A methionine, with its flexible, sulfur-bearing side chain, lies in a helix near the C-terminal end of the target, a magnesium transporter MgtE intracellular domain-containing protein from Thioalkalivibrio.

The target sequence is: MNQLYAGTGTPAHYSAHEAVTAAPILWRDERPDAAFEVVRRALRSGEAGTGRLRLMQLTGSVQADVMRQLPLEDAAHLARGLSNYALATICERLPASTARPILRSLPDFKRQGVEMILAHRRNL

The starting design, a three-helix minibinder of 65 residues, is: MSEEEKKKTYKKYIRLIEDAGDMPPSEAPSYFPFLVKVMKKEKVDPEEFKKLLKEIKKEEKKILR

Predicted structure:
């Protein structure tokens, strides 16, 4: 059935409370826009550790979408605290135009480690 | 390869081996053979490197005692 609109051009039954109730998948933070805001808010609160924890609870495609949407400085901040394995997994799902600046922002030893993991995986 | 370039390259591979300690077990068996391939591409003798690694681990053990 088509939606009913009243007054604002949005569905009359559509509200923040009803959106939470009507979309149980959102409680897992799998929607990119919701997941992005959770991670961004943690970073802006100075809680980079919390931000990394929430990022790692997401599926790999959503993780990549969050990292792609973040400003470079924020993505780099998260990346510095991720394990080389976790970061390599995220970078595999990113365009080179996004991944390369993040990796360049890392200390040489961390960048070299992540790049070697990526090179190894490409040869599997 | 100059001795300075050789030392820098060996330090890189030592770090890469140390980092592999955190690698998932499913990837570890293929990782070290892959590193050997990469070393050969960079003209690093894997047997010479293996000997150097043993000497470095021996020295680290003395220092940490």
């Amino acid at each position: 059935m088509n939606q009913l609109y009243a007054g604002t051009g949005t569905p009359a039954h559509y509200s923040a409370h009803e959106a939470v109730t009507a979309a149980p998948i959102l409680w897992r933070d799998e929607r990119p826009d919701a997941a992005f805001e959770v991670v961004r808010r943690a970073l802006r609160s100075g809680e980079a550790g919390t931000g990394r924890l929430r990022l790692m609870q997401l599926t790999g495609s959503v993780q990549a979408d969050v990292m792609r949407q973040l400003p470079l400085e924020d993505a780099a901040h998260l990346a510095r605290g991720l394990s080389n394995y976790a970061l390599a997994t995220i970078c595999e799902r990113l365009p080179a135009s996004t991944a390369r600046p993040i990796l360049r922002s890392l200390p040489d030893f961390k960048r070299q480690g992540v790049e070697m993991i990526l090179a190894h995986r490409r040869n599997l | 390869m100059s001795e300075e370039e050789k030392k820098k390259t060996y330090k890189k591979y030592i770090r890469l081996i140390e980092d592999a300690g955190d690698m998932p077990p499913s990837e570890a068996p293929s990782y070290f053979p892959f590193l050997v391939k990469v070393m050969k591409k960079e003209k690093v003798d894997p047997e010479e490197f293996k000997k150097l690694l043993k000497e470095i681990k021996k020295e680290e053990k003395k220092i940490l005692r």

All structures and binding effects described here are computed, not measured. Every swap is made in the binder, and residues numbered above 65 belong to the target.

The first step is L16F+E47K, in helices 1 and 3. Neither old residue has assignable contacts, because the starting design cannot be placed reliably on the target. In this variant, predicted recognition of the target is far better. F16 rests against target Q112, G113 and M116, while K47 makes no lasting contact. A glycine leaves room on a helix surface, which plausibly suits a flat ring, although the swaps are not tested separately. Both carry forward as the best design so far.

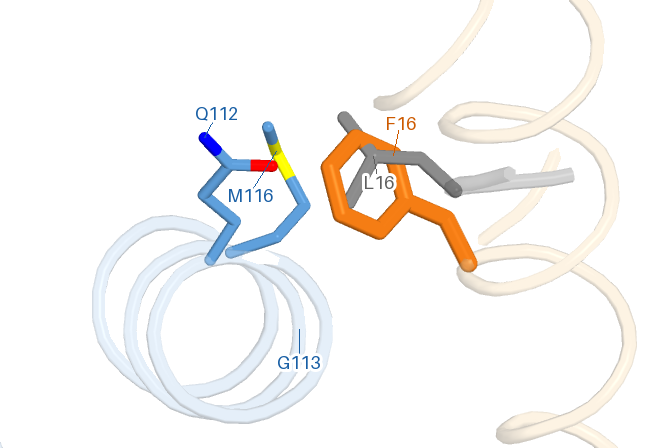
L16F beside target Q112, G113 and M116, with the old side chain gray, the new one orange and target residues blue. Only one of the repeated predictions is pictured each time, with dashes for its possible hydrogen bonds; some don't hold up in repeat predictions, and the text doesn't count them.

Next comes F16N+D19L+D22T+E27D. Besides the F16 ring, it replaces D19, which contacts target N84 and I117, and two loop residues lying against Y85. Of these, E27 also hydrogen-bonds to Y85 and forms a salt bridge with R121. As modeled, the combination appears to impair binding severely. No reliable complex emerges. Losing the ring or shortening the acid's reach could each be responsible.

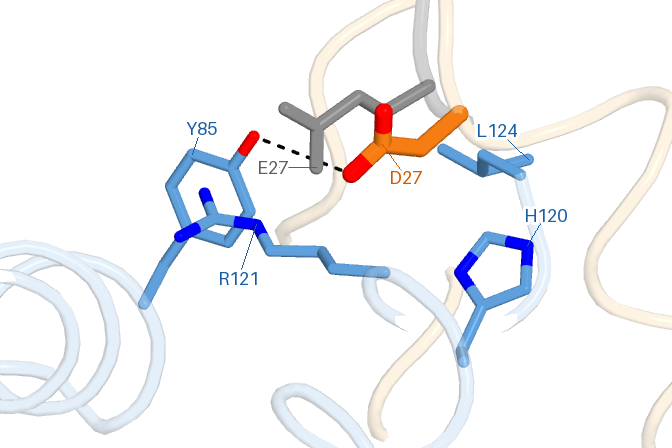
E27D beside target Y85, H120, R121 and L124.

In D22P+L35V+I56V, the old D22 touches target Y85, L35 in helix 2 touches M116, and I56 in helix 3 has no target partner. Modeled in complex, the variant is seemingly a stronger binder, and it becomes the best design so far. V35 still meets M116, and P22 only grazes Y85. D19 trades its earlier contacts for a backbone-to-backbone hydrogen bond with N84, and the backbone of binder A20 bonds to S83 and Y85. Proline may stiffen the loop in a shape that favors this pairing.

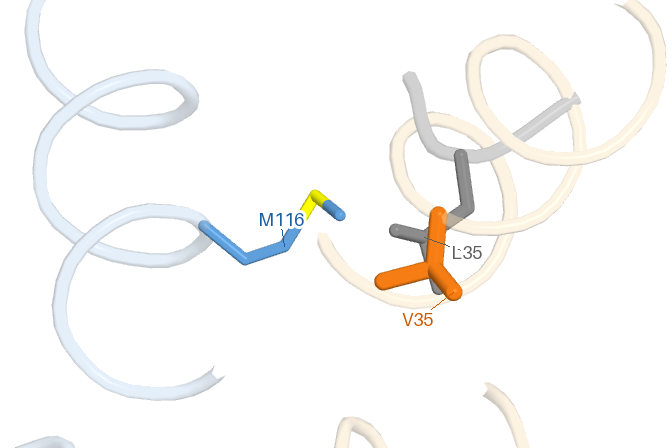
L35V beside target M116.

Y31F+P46L removes the hydroxyl from a helix 2 ring lying across target M116, I117 and H120, and replaces a noncontacting proline in helix 3. The computed verdict is an impaired binder. F31 keeps the same partners and binder Y13 gains packing against M116, so the contacts do not explain the loss.

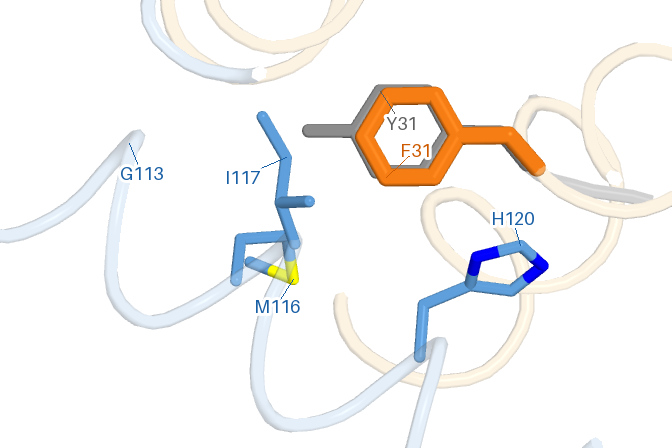
Y31F beside target G113, M116, I117 and H120.

S2T+I14K+K57E changes residues near the N terminus, in helix 1 and in helix 3, none in steady contact with the target. Incorporating it is predicted to reduce affinity. The binder shifts, with E57 meeting target A119 and pairing with R122, and binder F49 reaching M116. A new salt bridge thus does not guarantee a better prediction.

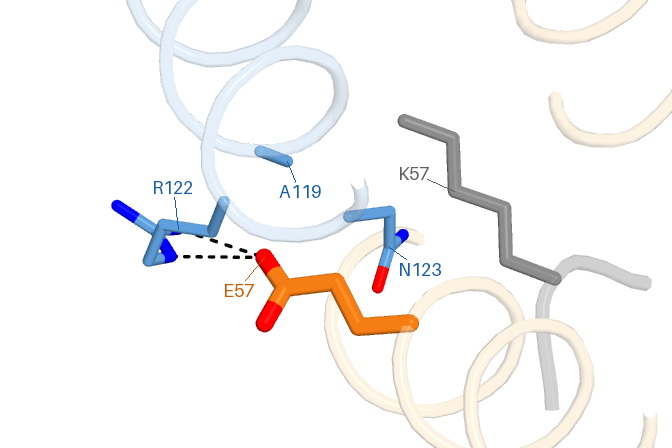
K57E beside target A119, R122 and N123, with the old binder laid onto the new pose.

M23L+E27Q+Y31L alters loop residue M23, which leans on target Y85, along with the R121 partner E27 and the Y31 ring. Here, predicted recognition of the target is far poorer, and the binder has no dependable placement. Glutamine cannot form the salt bridge and leucine lacks a broad aromatic face, either of which may matter.

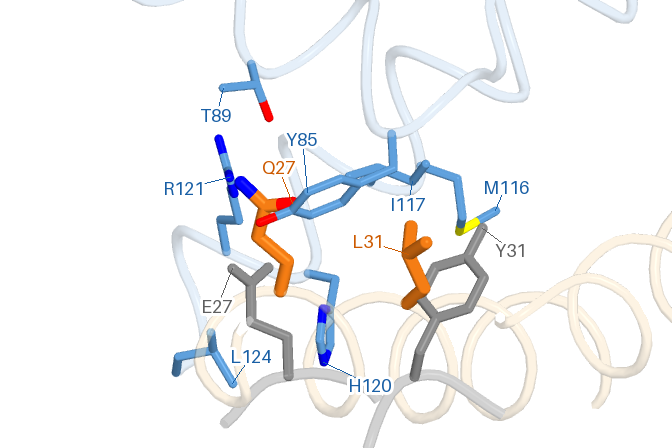
E27Q and Y31L laid onto the earlier pose, near target Y85, M116, I117, H120 and R121.

In K12L+D19E+P22K+V38Q, the old K12 in helix 1 brushes target Q112, D19 pairs with the N84 backbone, P22 grazes Y85, and V38 in helix 2 touches M116. The modeled swaps appear to weaken binding greatly. L12 packs against Q112, E19 against N84 and I117, and Q38 against M116, while K22 leaves the target. Despite added packing from binder Y13 and M23, A20 loses its backbone hydrogen bonds and E27 loses its contact with L124. Side-chain packing seems a poor substitute for that backbone pairing.

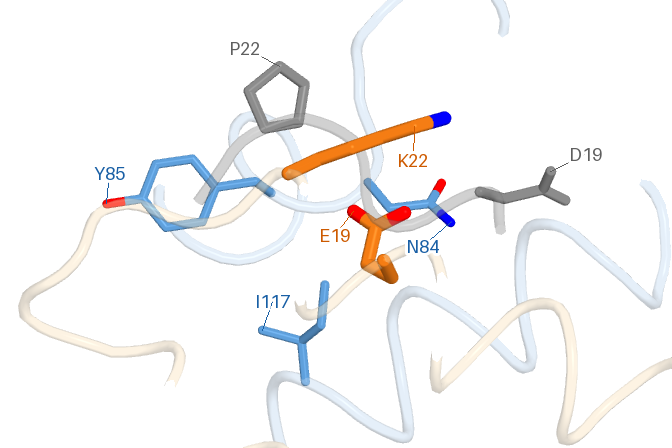
D19E and P22K beside target N84, Y85 and I117, with the old binder laid onto the new pose.

Y13F+G21L+Y31L+V35E replaces light contacts from Y13 to target M116 and from G21 to S83, plus the firmer packing of Y31 and V35 around M116. Modeled with the target, this is seemingly a far weaker binder, with no settled position. A charge beside methionine is probably unfavorable, and the Y31 ring is again missing.

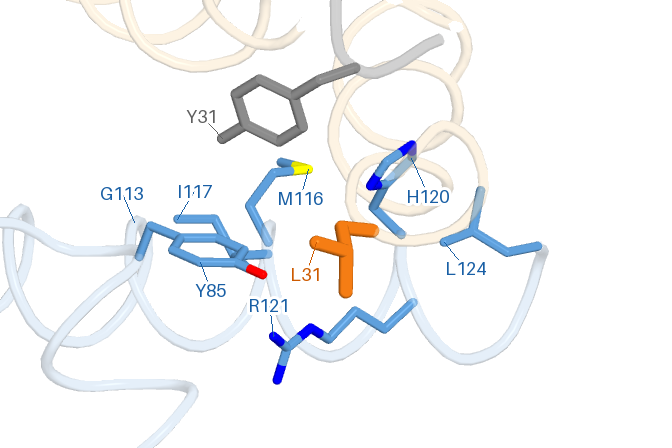
Y31L laid onto the earlier pose, near target Y85, M116, I117 and H120.

F32L+K50L+K54A+L64F changes one residue in helix 2 and three in helix 3, none with a steady target partner. The computed verdict is an improved binder, and all four swaps join the best design so far. The new residues also stay off the target, so contacts offer no explanation. Better packing or helix stability within the binder is one possibility.

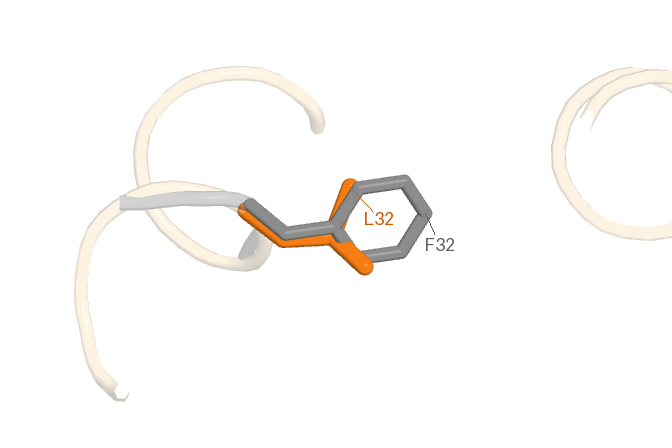
F32L, with no target residue close enough to be drawn.

F16E+P24G+E27R+F34H replaces the interface residues F16 and E27, the loop proline against target Y85, and a helix 2 ring touching M116, A119, H120 and N123. These swaps are expected to reduce affinity sharply. No credible complex forms. Likely causes include a charge in place of the F16 ring and an arginine facing target R121.

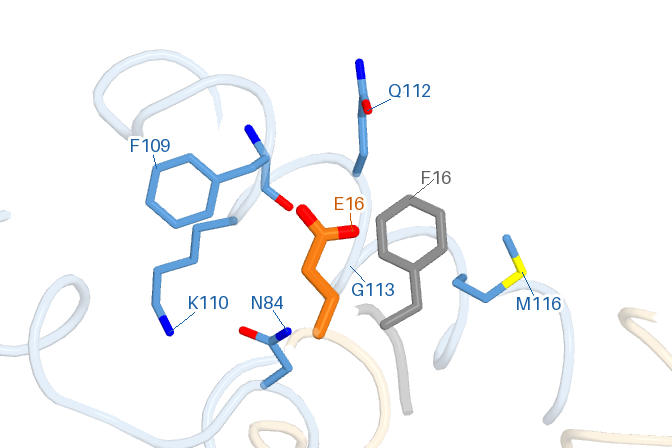
F16E laid onto the earlier pose, near target F109, Q112, G113 and M116.

A20V+P24A acts around target Y85, where A20 bonds through its backbone and P24 supplies packing. Predicted recognition is far poorer in this variant, which lacks a reliable bound position. Branched valine may crowd the close approach of the backbones, or alanine may loosen the loop.

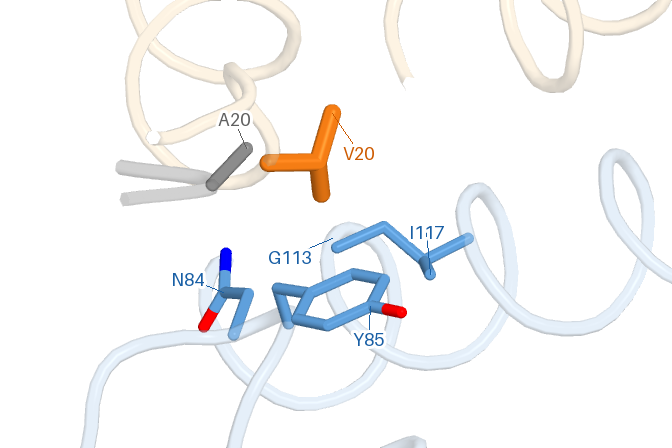
A20V laid onto the earlier pose, near target N84, Y85, G113 and I117.

I17V+D45T alters helix 1 and the loop before helix 3, at positions without steady target contact. In the model, the pair appears to impair binding severely, leaving the placement uncertain. No direct contact accounts for this, but the swaps might disturb the fold that presents neighboring F16.

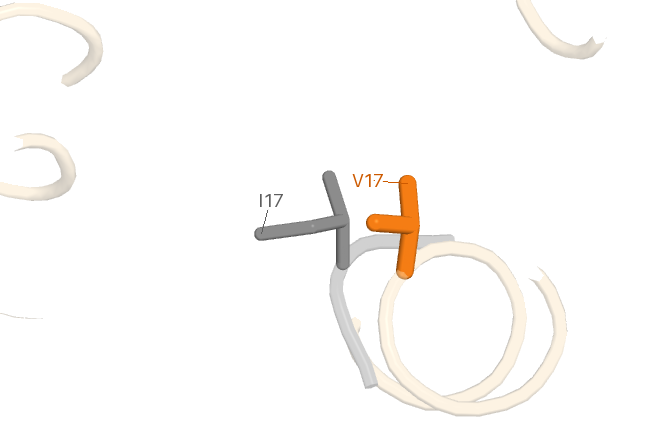
I17V laid onto the earlier pose, with no target residue near enough to show.

Y10R+K51E replaces noncontacting residues in helices 1 and 3. The modeled variant is seemingly a weaker binder. Neither new side chain engages the target, so the cause is presumably indirect.

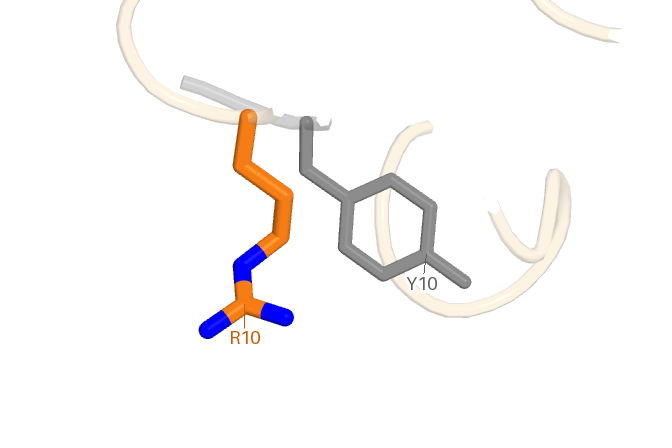
Y10R, with no target residue within drawing distance.

E3K+L52I reverses a charge in helix 1 and changes side-chain branching in helix 3, both outside the interface. The computed verdict is an impaired binder. Both positions remain out of contact, leaving the result unexplained.

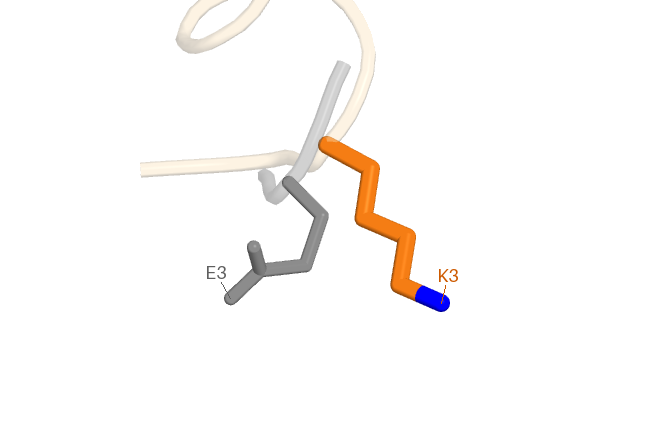
E3K, with no target residue close enough to show.

P33K+K57E changes helices 2 and 3 where neither holds the target. Incorporating the pair is predicted to reduce affinity greatly. Neither new residue makes a lasting contact, so the earlier E57 salt bridge does not recur. The Y31 backbone gains a hydrogen bond to target H120, but E27 parts from L124 and V35 from M116. Removing the proline may reshape helix 2.

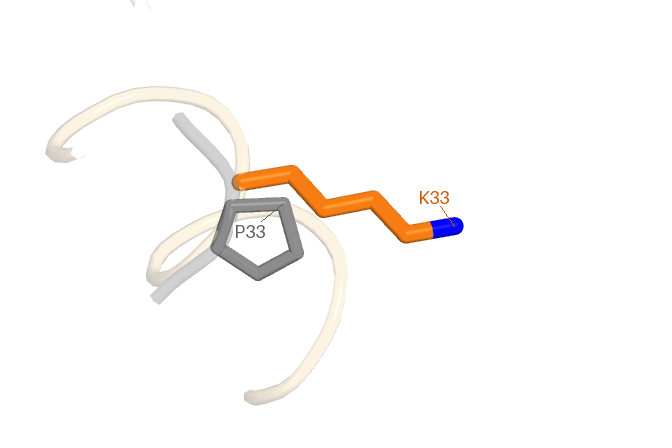
P33K with the old binder laid onto the new pose and no target residue near enough to draw.

V36A+L53K replaces hydrophobic residues in helices 2 and 3 that have no target partners. Predicted recognition of the target is far poorer. The replacements make no steady contact either. If these positions face the binder's core, a cavity or a buried charge could destabilize it.

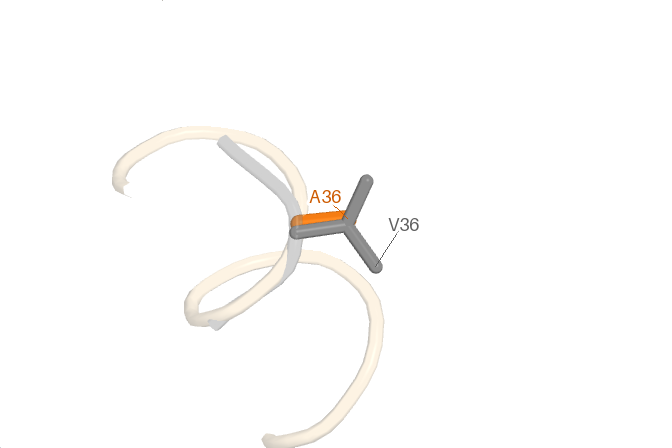
V36A, with no target residue within drawing distance.

D19Y+P24A+E27R+F34I changes the binder's partners for target N84, Y85, R121 and the patch around H120. The modeled combination appears to impair binding severely, and no trustworthy arrangement is found. P24A and E27R have each accompanied a large loss before, which casts suspicion on them without isolating either.

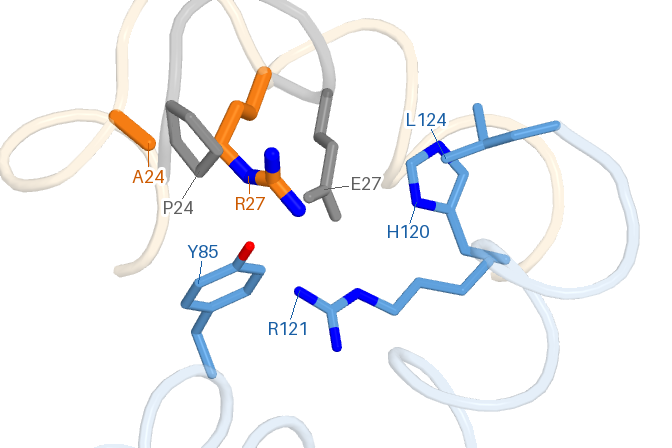
E27R and P24A laid onto the earlier pose, near target Y85, H120, R121 and L124.

T9L+I63D alters noncontacting positions in helices 1 and 3. Modeled in complex, it is seemingly a weaker binder. Both stay off the target, so contacts give no reason, though aspartate is generally a poor helix former.

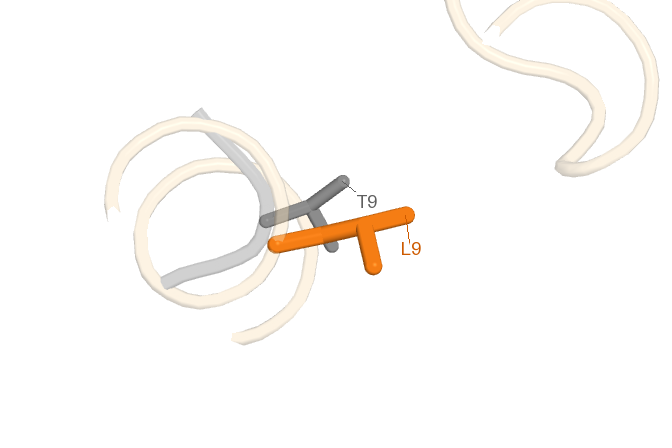
T9L, with no target residue near enough to show.

The best design overall combines L16F+E47K, D22P+L35V+I56V and F32L+K50L+K54A+L64F. It is predicted to bind far better than the start, with a confidently modeled interface.

Its sequence is: MSEEEKKKTYKKYIRFIEDAGPMPPSEAPSYLPFVVKVMKKEKVDPKEFLKLLAEVKKEEKKIFR

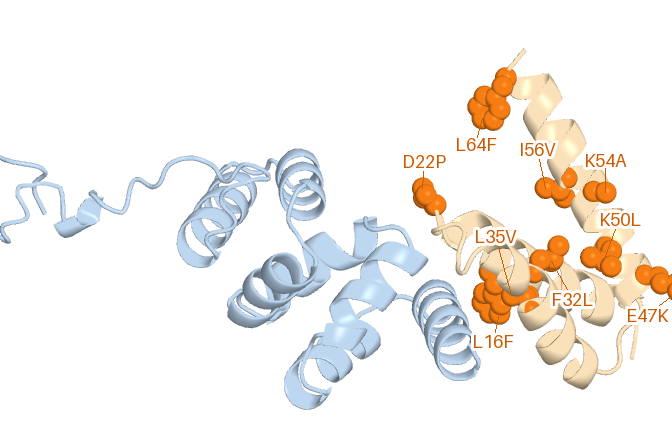
The whole final complex, with the target pale blue, the binder pale orange and side chains that differ from the start as orange spheres.

The predictions favor a binder that surrounds target M116 with nonpolar side chains. Aromatic F16 lies over Q112 and G113, aromatic Y31 and F34 span M116 and H120, and the smaller V35 and V38 complete the patch. At its edges, binder R15 rests against F109 and S30 hydrogen-bonds to H120.

Around target Y85, they favor backbone pairing from D19 and a small A20, followed by a loop containing P22, with M23 and P24 against the tyrosine. Position 27 appears to suit a long acidic side chain that reaches both Y85 and R121.

Because the swaps come in groups, these individual preferences remain inferences. The predictions disfavor variants that remove the interface rings, put charge beside M116, enlarge A20, or shorten, neutralize or reverse E27. They also argue for care at I17, P33, V36 and L53, where swaps accompany large predicted losses even though these residues make no steady contact with the target.